# Mutating a minibinder against an HD domain-containing protein

The target was an HD domain-containing protein from Prosthecobacter sp.

Target sequence: MRTEQIERAREIATECHSQQTRKDGVTPYIVHPEKVAEIVEKLGGGEQEIIVAWLHDTIEDSGMTHARLVEVFGLGIADAVVALTHEDGEDYPTSILRAKANPIARAVKIADNLANLSDTPSSKQVAKYSASLIELLAP

Starting binder sequence: SKEIKEAKAKLEIIDKIIEEFKELAKKYGSSKDFFGFDIEKALEILEFIKKYFKERHDELKKRYLKQ

Computed backbone of the complex, before any changes:
Amino acid sequence: MRTEQIERAREIATECHSQQTRKDGVTPYIVHPEKVAEIVEKLGGGEQEIIVAWLHDTIEDSGMTHARLVEVFGLGIADAVVALTHEDGEDYPTSILRAKANPIARAVKIADNLANLSDTPSSKQVAKYSASLIELLAP
Amino acid sequence: SKEIKEAKAKLEIIDKIIEEFKELAKKYGSSKDFFGFDIEKALEILEFIKKYFKERHDELKKRYLKQ
């Protein structure tokens, strides 16, 4: 699926992550949001879920703000990106429950976990993402 | 070896998640309306991940036996 808003989200995410690499130090970070967006679409996600998949790390990793996301994409998308953004002092299980409470963020977090399981995960990461998927799976 | 045990552990965990997804799909159907996503497509992705974990485990076993 390609719309003007999805293309805008891809462009913004690409700029936000332009100096960032994956753990291998060579793969551009943008490969990750791209993969998450692909999985979201395969799982039946619509435009809003695909936009949030592209943007899901932009607040955490760059100067993106909720206010700017509201201005460009609206409150629903902005709130979903915030629901996927780590809060100070929050443990991982709590962050999963917060994402689960937002239907757009839940769909994106499922796809994010699947993307991370596909990317040479450690044994600890497999256990973490698997527990997350079980929690997210139940409505 | 340690690497073989780790690869086997990953494979066992992935198998358990696949079975959990299959059980829920069987119990409640594959409706996107109920789950909020396409559980059959999620299973396809998980089966692909399992294939990667199995290939790695098999490769490590072959390498160990060649020593």

All structures and binding changes described here were predicted computationally, not observed in an experiment.

## 1. Ile17Leu

Ile17, in the binder's first helix, lay against target Ser130 and Ile134. With leucine there, the variant was superior by the score and became the running best. Leu17 kept both contacts and added target Leu133, so moving the branch point outward probably improved the fit. Elsewhere, binder Glu6 gained a hydrogen bond to target Ser123, while the second helix lost some packing.

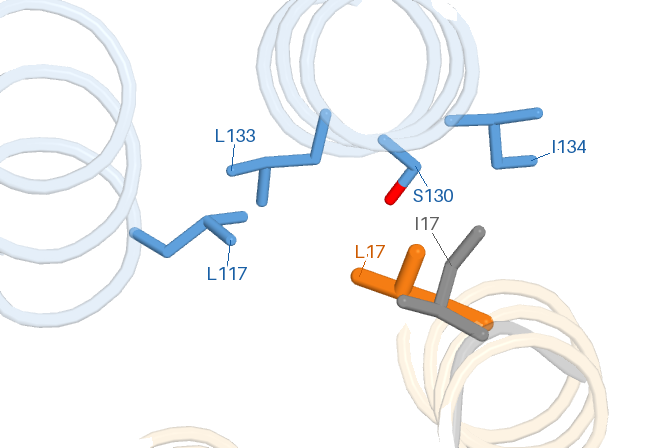
Ile17Leu, with the old side chain gray, the new one orange, and target Leu117, Ser130, Leu133 and Ile134 blue. These views use one predicted model apiece and draw its polar contacts as dashes; only those that persist from model to model count as bonds in the text.

## 2. Phe35Tyr and Leu46Ile

In the running best, loop residue Phe35 touched target Ala107 and Ile110, and Leu46, in the second helix, touched target Leu114. The pair was computed to be strongly unfavorable. Tyr35 moved to target Arg106, Ile46 stayed on Leu114, and binder Phe37 lost target Leu137. The added hydroxyl may have displaced the loop, though either mutation could have been responsible.

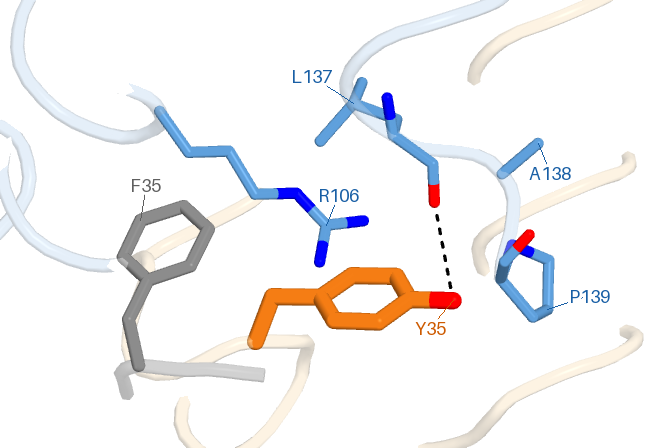
Phe35Tyr near target Arg106, Leu137 and Pro139, with the old binder overlaid on the new pose.

## 3. Lys10Ile and Glu20Arg

On the first helix, Lys10 hydrogen-bonded to the backbone of target Pro121 and ran along Ser122, Ser123 and Val126, while binder Glu20 touched target Ile134. This variant was inferior by the score. Arg20 still reached Ile134, but Ile10 kept only Ser123 and Val126. Losing the lysine's hydrogen bond seemed the likelier cause, although it was not tested alone.

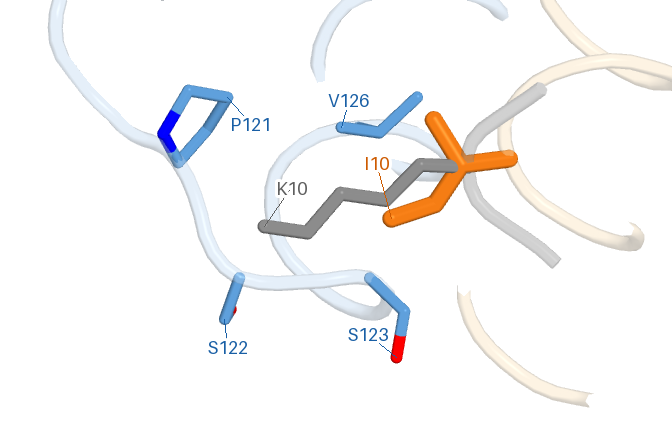
Lys10Ile beside target Pro121, Ser122, Ser123 and Val126.

## 4. Leu17Asn and Phe37Met

Binder Leu17 covered target Ser130, Leu133 and Ile134, and Phe37, in the binder's loop, sat among target Leu43, Ile110 and Leu137. Replacing both was computed to be highly unfavorable. The binder could no longer be placed reliably, leaving no contacts to interpret. Burying a polar amide against hydrocarbon was plausibly costly, as was giving up the ring.

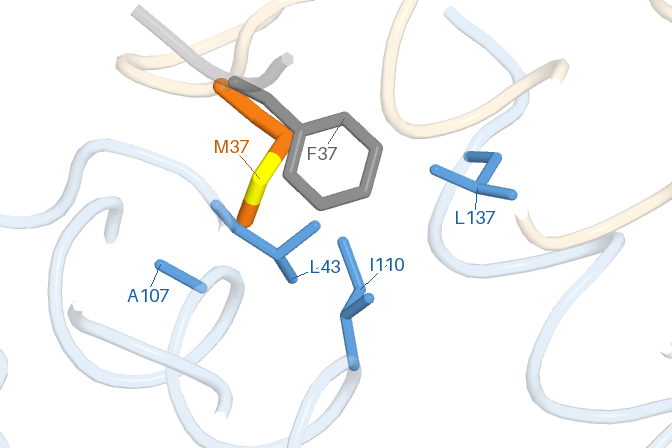
Phe37Met with target Leu43, Ala107, Ile110 and Leu137.

## 5. Leu17Gly and Phe21Ala

Leu17 rested on target Ser130, Leu133 and Ile134, and binder Phe21, one turn along, met target Leu133 and Leu137. Truncating both gave a variant far inferior by the score. Gly17 only grazed Ile134, and Ala21 scarcely reached Ile134 and Leu137. Lost hydrophobic burial was the probable reason, and glycine may also have weakened the helix.

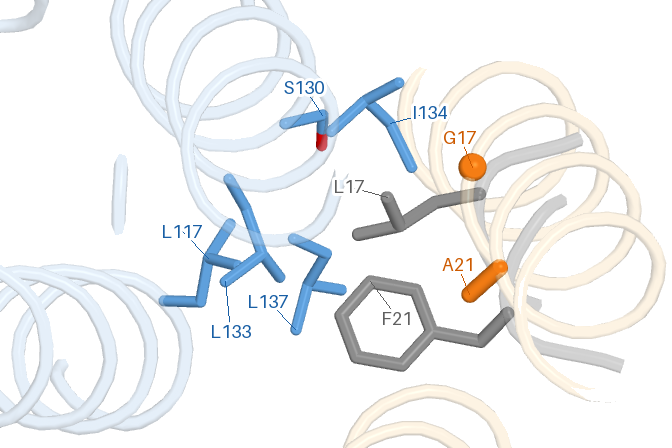
Leu17Gly and Phe21Ala opposite target Ser130, Leu133, Ile134 and Leu137.

## 6. Phe37Leu

The ring of Phe37 bridged target Leu43, Ile110 and Leu137. Leucine in its place was computed to be unfavorable. It held Leu43 and Ile110 and picked up target Ala107, but let go of Leu137. Hydrophobicity alone was apparently insufficient at a site that suited the ring's breadth.

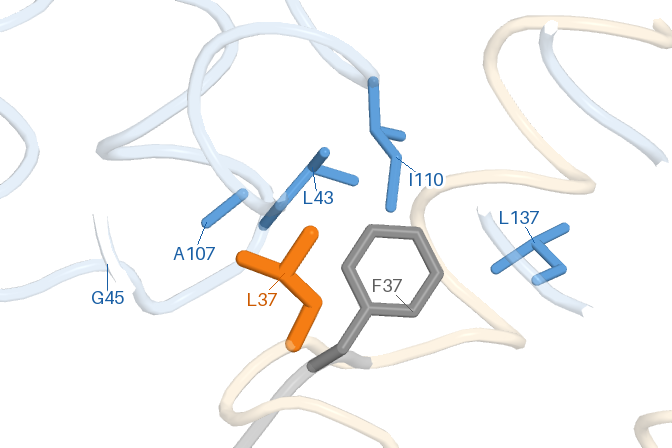
Phe37Leu among target Leu43, Ala107, Ile110 and Leu137.

## 7. Ile13Leu and Phe53Tyr

Ile13, on the first helix, contacted target Val126 and Ala127, and Phe53, on the second, contacted target Pro121 and Val126. The variant proved superior by the score, and both mutations joined Leu17 in the running best. Leu13 added target Ser123, while Tyr53 preserved the ring's packing and hydrogen-bonded to the backbone of target Leu117. Either addition could explain the gain, since the mutations were not separated.

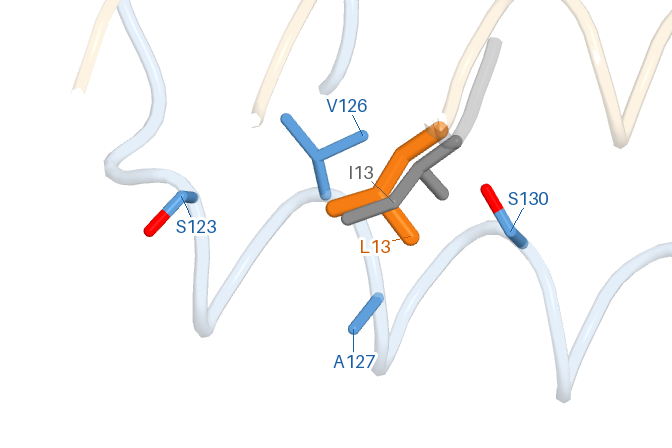
Ile13Leu beside target Ser123, Val126, Ala127 and Ser130.

## 8. Ile45Lys

Ile45, in the second helix, leaned on target Leu114. Lysine there was computed to be very unfavorable, and no trustworthy bound arrangement emerged. Placing a charge against a hydrophobic surface probably stripped it of water without supplying a partner.

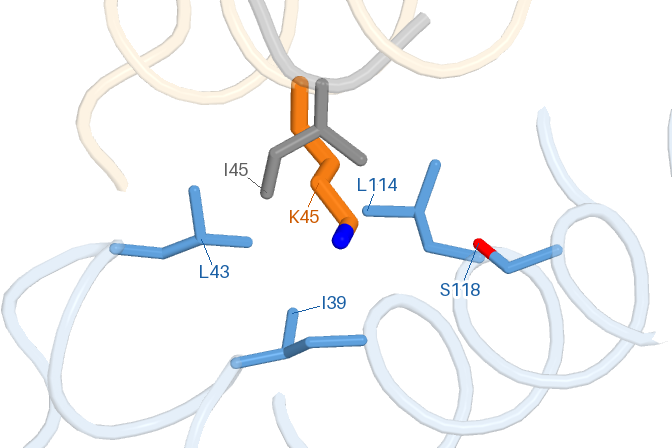
Ile45Lys with target Ile39, Leu43, Leu114 and Ser118.

## 9. Leu60Ala

Leu60, late in the second helix, had no consistent contact with the target. The alanine variant was about level by the score and was not kept. Ala60 also stayed clear of the target, which probably explained the tolerance.

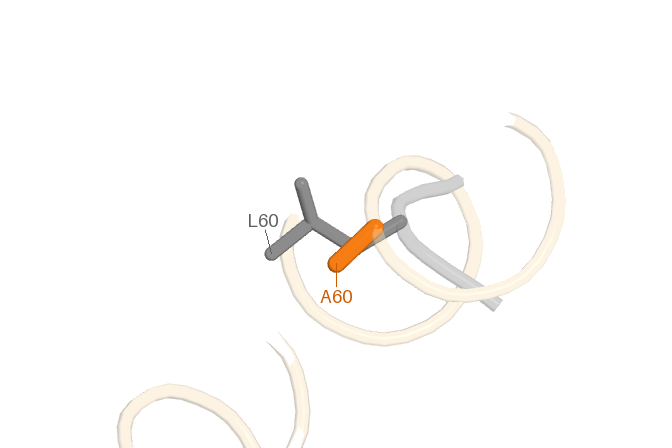
Leu60Ala, with no target residue near enough to draw.

## 10. Lys32His

Loop residue Lys32 touched target Gly44 and hydrogen-bonded to its backbone. Histidine was computed to be roughly neutral, leaving the running best unchanged. His32 made no lasting target contact, suggesting that the bond had contributed little.

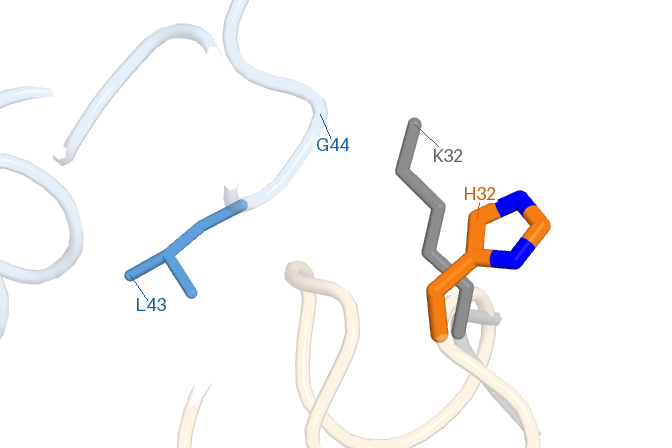
Lys32His near target Leu43 and Gly44.

## 11. Phe35Leu and Ala42Ser

Phe35 now lay on target Leu137, its backbone hydrogen-bonded to target Arg106, while Ala42, in the second helix, brushed target Leu43 and Leu114. The variant came out inferior by the score. Leu35 touched Arg106 and Leu137 without the hydrogen bond, and Ser42 skimmed only Leu43. Binder Phe37 again lost Leu137. A shifted loop or a hydroxyl beside the target's leucines could each have been costly.

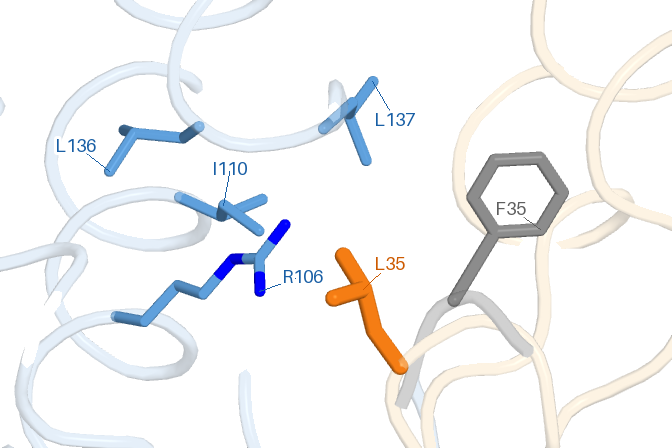
Phe35Leu with target Arg106, Ile110, Leu136 and Leu137.

## 12. Glu20Lys and Asp38Gln

Glu20 touched target Ile134, and the binder's loop residue Asp38 met target Leu43 through packing and a backbone-to-backbone hydrogen bond. Together the mutations were computed to be about neutral and were set aside. Lys20 retained Ile134 despite the reversed charge. Gln38 traded Leu43 for a hydrogen bond to target Arg106, perhaps an even exchange.

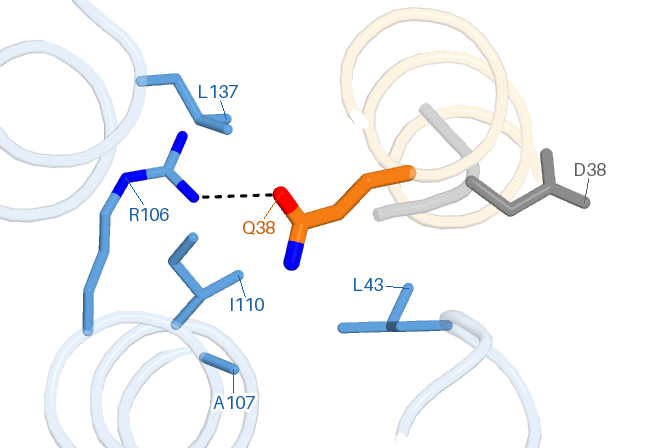
Asp38Gln near target Leu43, Arg106, Ala107 and Ile110.

## 13. Ser31Gln and Phe48Glu

Neither Ser31 in the loop nor Phe48 in the second helix engaged the target steadily. By the score, the variant roughly matched the running best, which stood. The new residues also lacked steady contacts, so a charge seemed acceptable on this helix when it lay outside the interface.

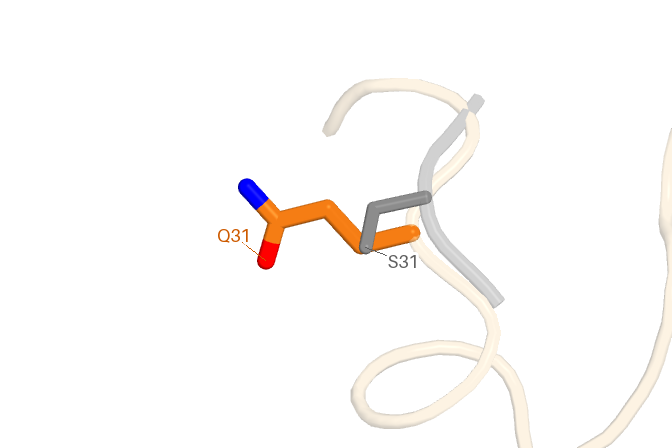
Ser31Gln, with no target residue within drawing distance.

## 14. Lys10Arg

Lys10 hydrogen-bonded to the backbone of target Pro121 and lay along Pro121, Ser122, Ser123 and Val126. Arginine was computed to make little difference and was not adopted. It packed against only Ser123 and Val126 but preserved the hydrogen bond. Taken with the isoleucine variant, this suggested that a long hydrogen-bond donor mattered more than the exact packing.

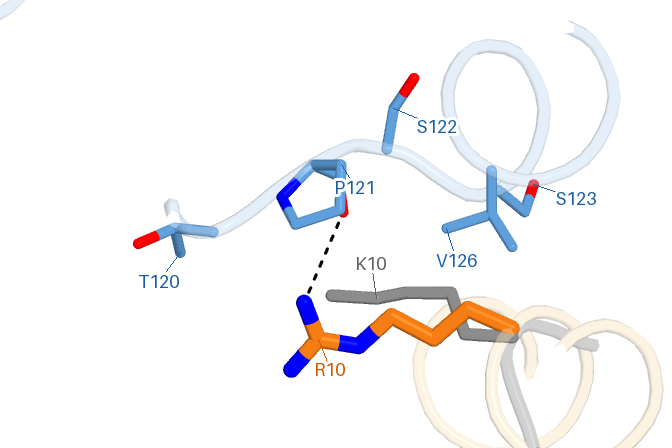
Lys10Arg beside target Pro121, Ser122, Ser123 and Val126.

## 15. Glu20Lys and Asp38Met

Glu20 rested on target Ile134, while binder Asp38 touched target Leu43 and shared a backbone hydrogen bond with it. This pair was comparable by the score and was not carried forward. Lys20 again kept Ile134. Met38 lost the bond but spread over target Leu43, Ala107 and Ile110, so nonpolar packing may have compensated.

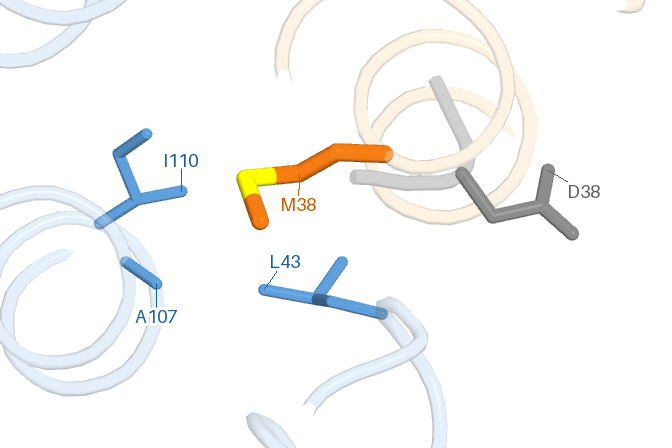
Asp38Met against target Leu43, Ala107 and Ile110.

## 16. Lys32Ser and Ile49Thr

Lys32 hydrogen-bonded to target Gly44, and Ile49, on the second helix, contacted target Leu117 and Ser118. The combination was computed to be essentially neutral, so the running best remained. Ser32 released Gly44, and Thr49 kept only Leu117. Threonine branches like isoleucine, which may have preserved enough of the fit.

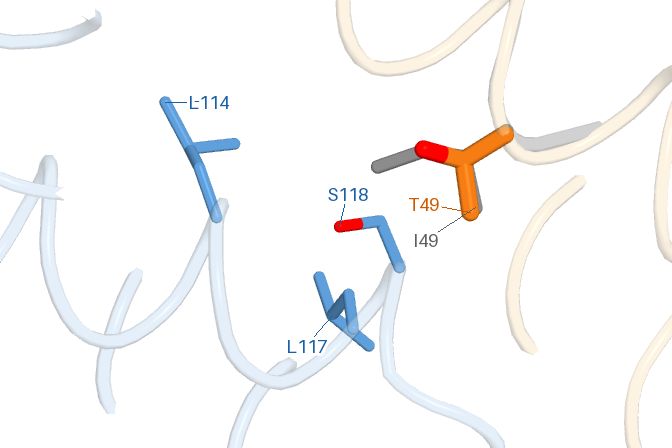
Ile49Thr beside target Leu114, Leu117 and Ser118.

## 17. Tyr52Gln

Tyr52, in the second helix, made only glancing contact with target Thr120. The glutamine variant was about equal by the score and was not retained. Gln52 had no regular partner, and although contacts shifted elsewhere, the ring appeared dispensable at this edge of the interface.

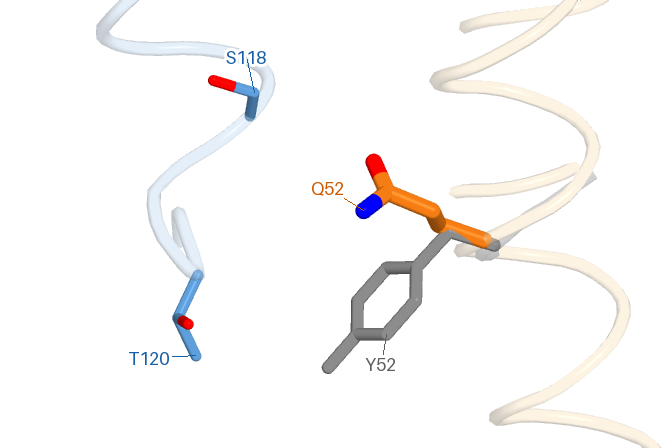
Tyr52Gln near target Ser118 and Thr120.

## 18. Ile45Leu

Ile45 sat against target Leu114. Leucine was computed to be neither favorable nor unfavorable, and the running best kept isoleucine. Leu45 held Leu114 and also reached target Ile39. Set beside the lysine result, this suggested that the position needed hydrophobic character more than a particular shape.

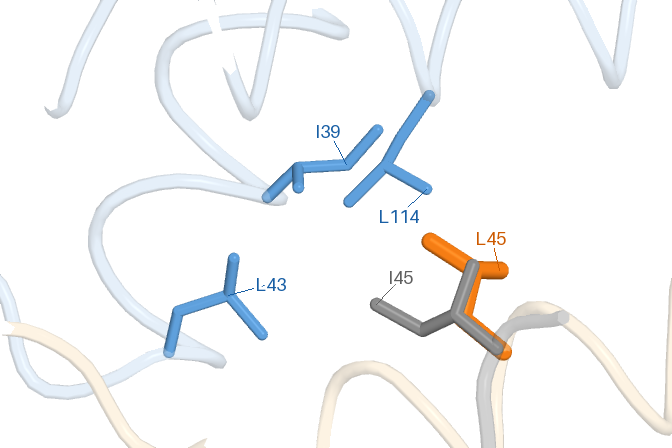
Ile45Leu with target Ile39, Leu43 and Leu114.

## 19. Glu20Lys and Ala42Leu

Glu20 contacted target Ile134, and binder Ala42 lay just within reach of target Leu43 and Leu114. The variant roughly tied with the running best by the score and did not replace it. Lys20 stayed on Ile134 and Leu42 settled against Leu43, but binder Phe21 lost target Leu133 and Ile134. The gains and losses may have cancelled.

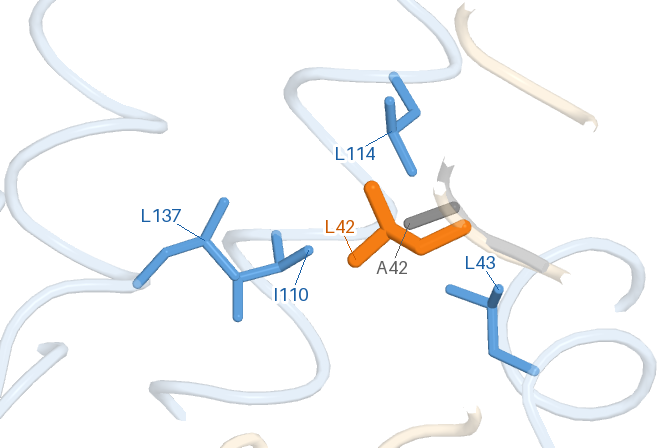
Ala42Leu among target Leu43, Ile110, Leu114 and Leu137.

## The final design and what the target wants

The best design overall came from variant 7. It carried Ile13Leu, Ile17Leu and Phe53Tyr, was superior to the start by the score, and had a confidently predicted interface.

Final binder sequence: SKEIKEAKAKLELIDKLIEEFKELAKKYGSSKDFFGFDIEKALEILEFIKKYYKERHDELKKRYLKQ

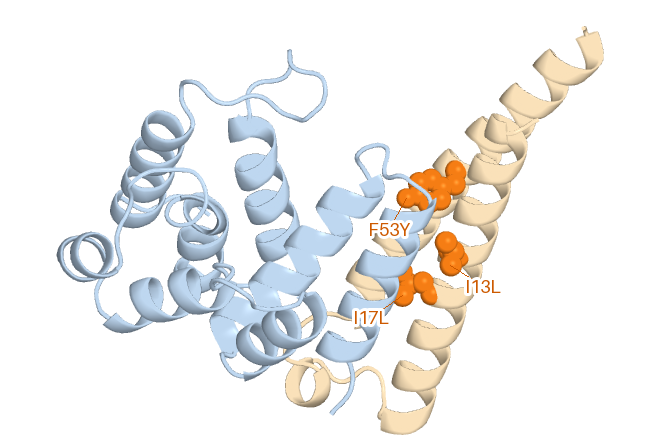
The final complex, with the target pale blue, the binder pale orange, and the side chains from Ile13Leu, Ile17Leu and Phe53Tyr as orange spheres.

The predictions favored a hydrophobic stripe on the binder's first helix, with Leu13, Leu17, Phe21 and Leu24 following the target helix from Val126 to Leu137. Leucine at 17 was the only improvement isolated by a single mutation. In the binder's loop, they favored phenylalanine at 37, spanning target Leu43, Ile110 and Leu137, and probably at 35, which was only changed in pairs. On the second helix, either isoleucine or leucine at 45 suited target Leu114.

The favored polar contacts reached the target's backbone: lysine or arginine at binder position 10 bonded to Pro121, and binder Tyr53, whose benefit was not separated from that of Leu13, bonded to Leu117. Binder positions 20, 31, 32, 38, 48, 49, 52 and 60 each accepted a substitution with little predicted effect, as did 42 when it became leucine.

The predictions argued against lysine at binder position 45 and against shrinking Phe37 to leucine. On the less direct evidence of paired mutations, they also disfavored polar or tiny residues at 17, truncating Phe21, replacing Phe35, and removing the hydrogen-bond donor at 10.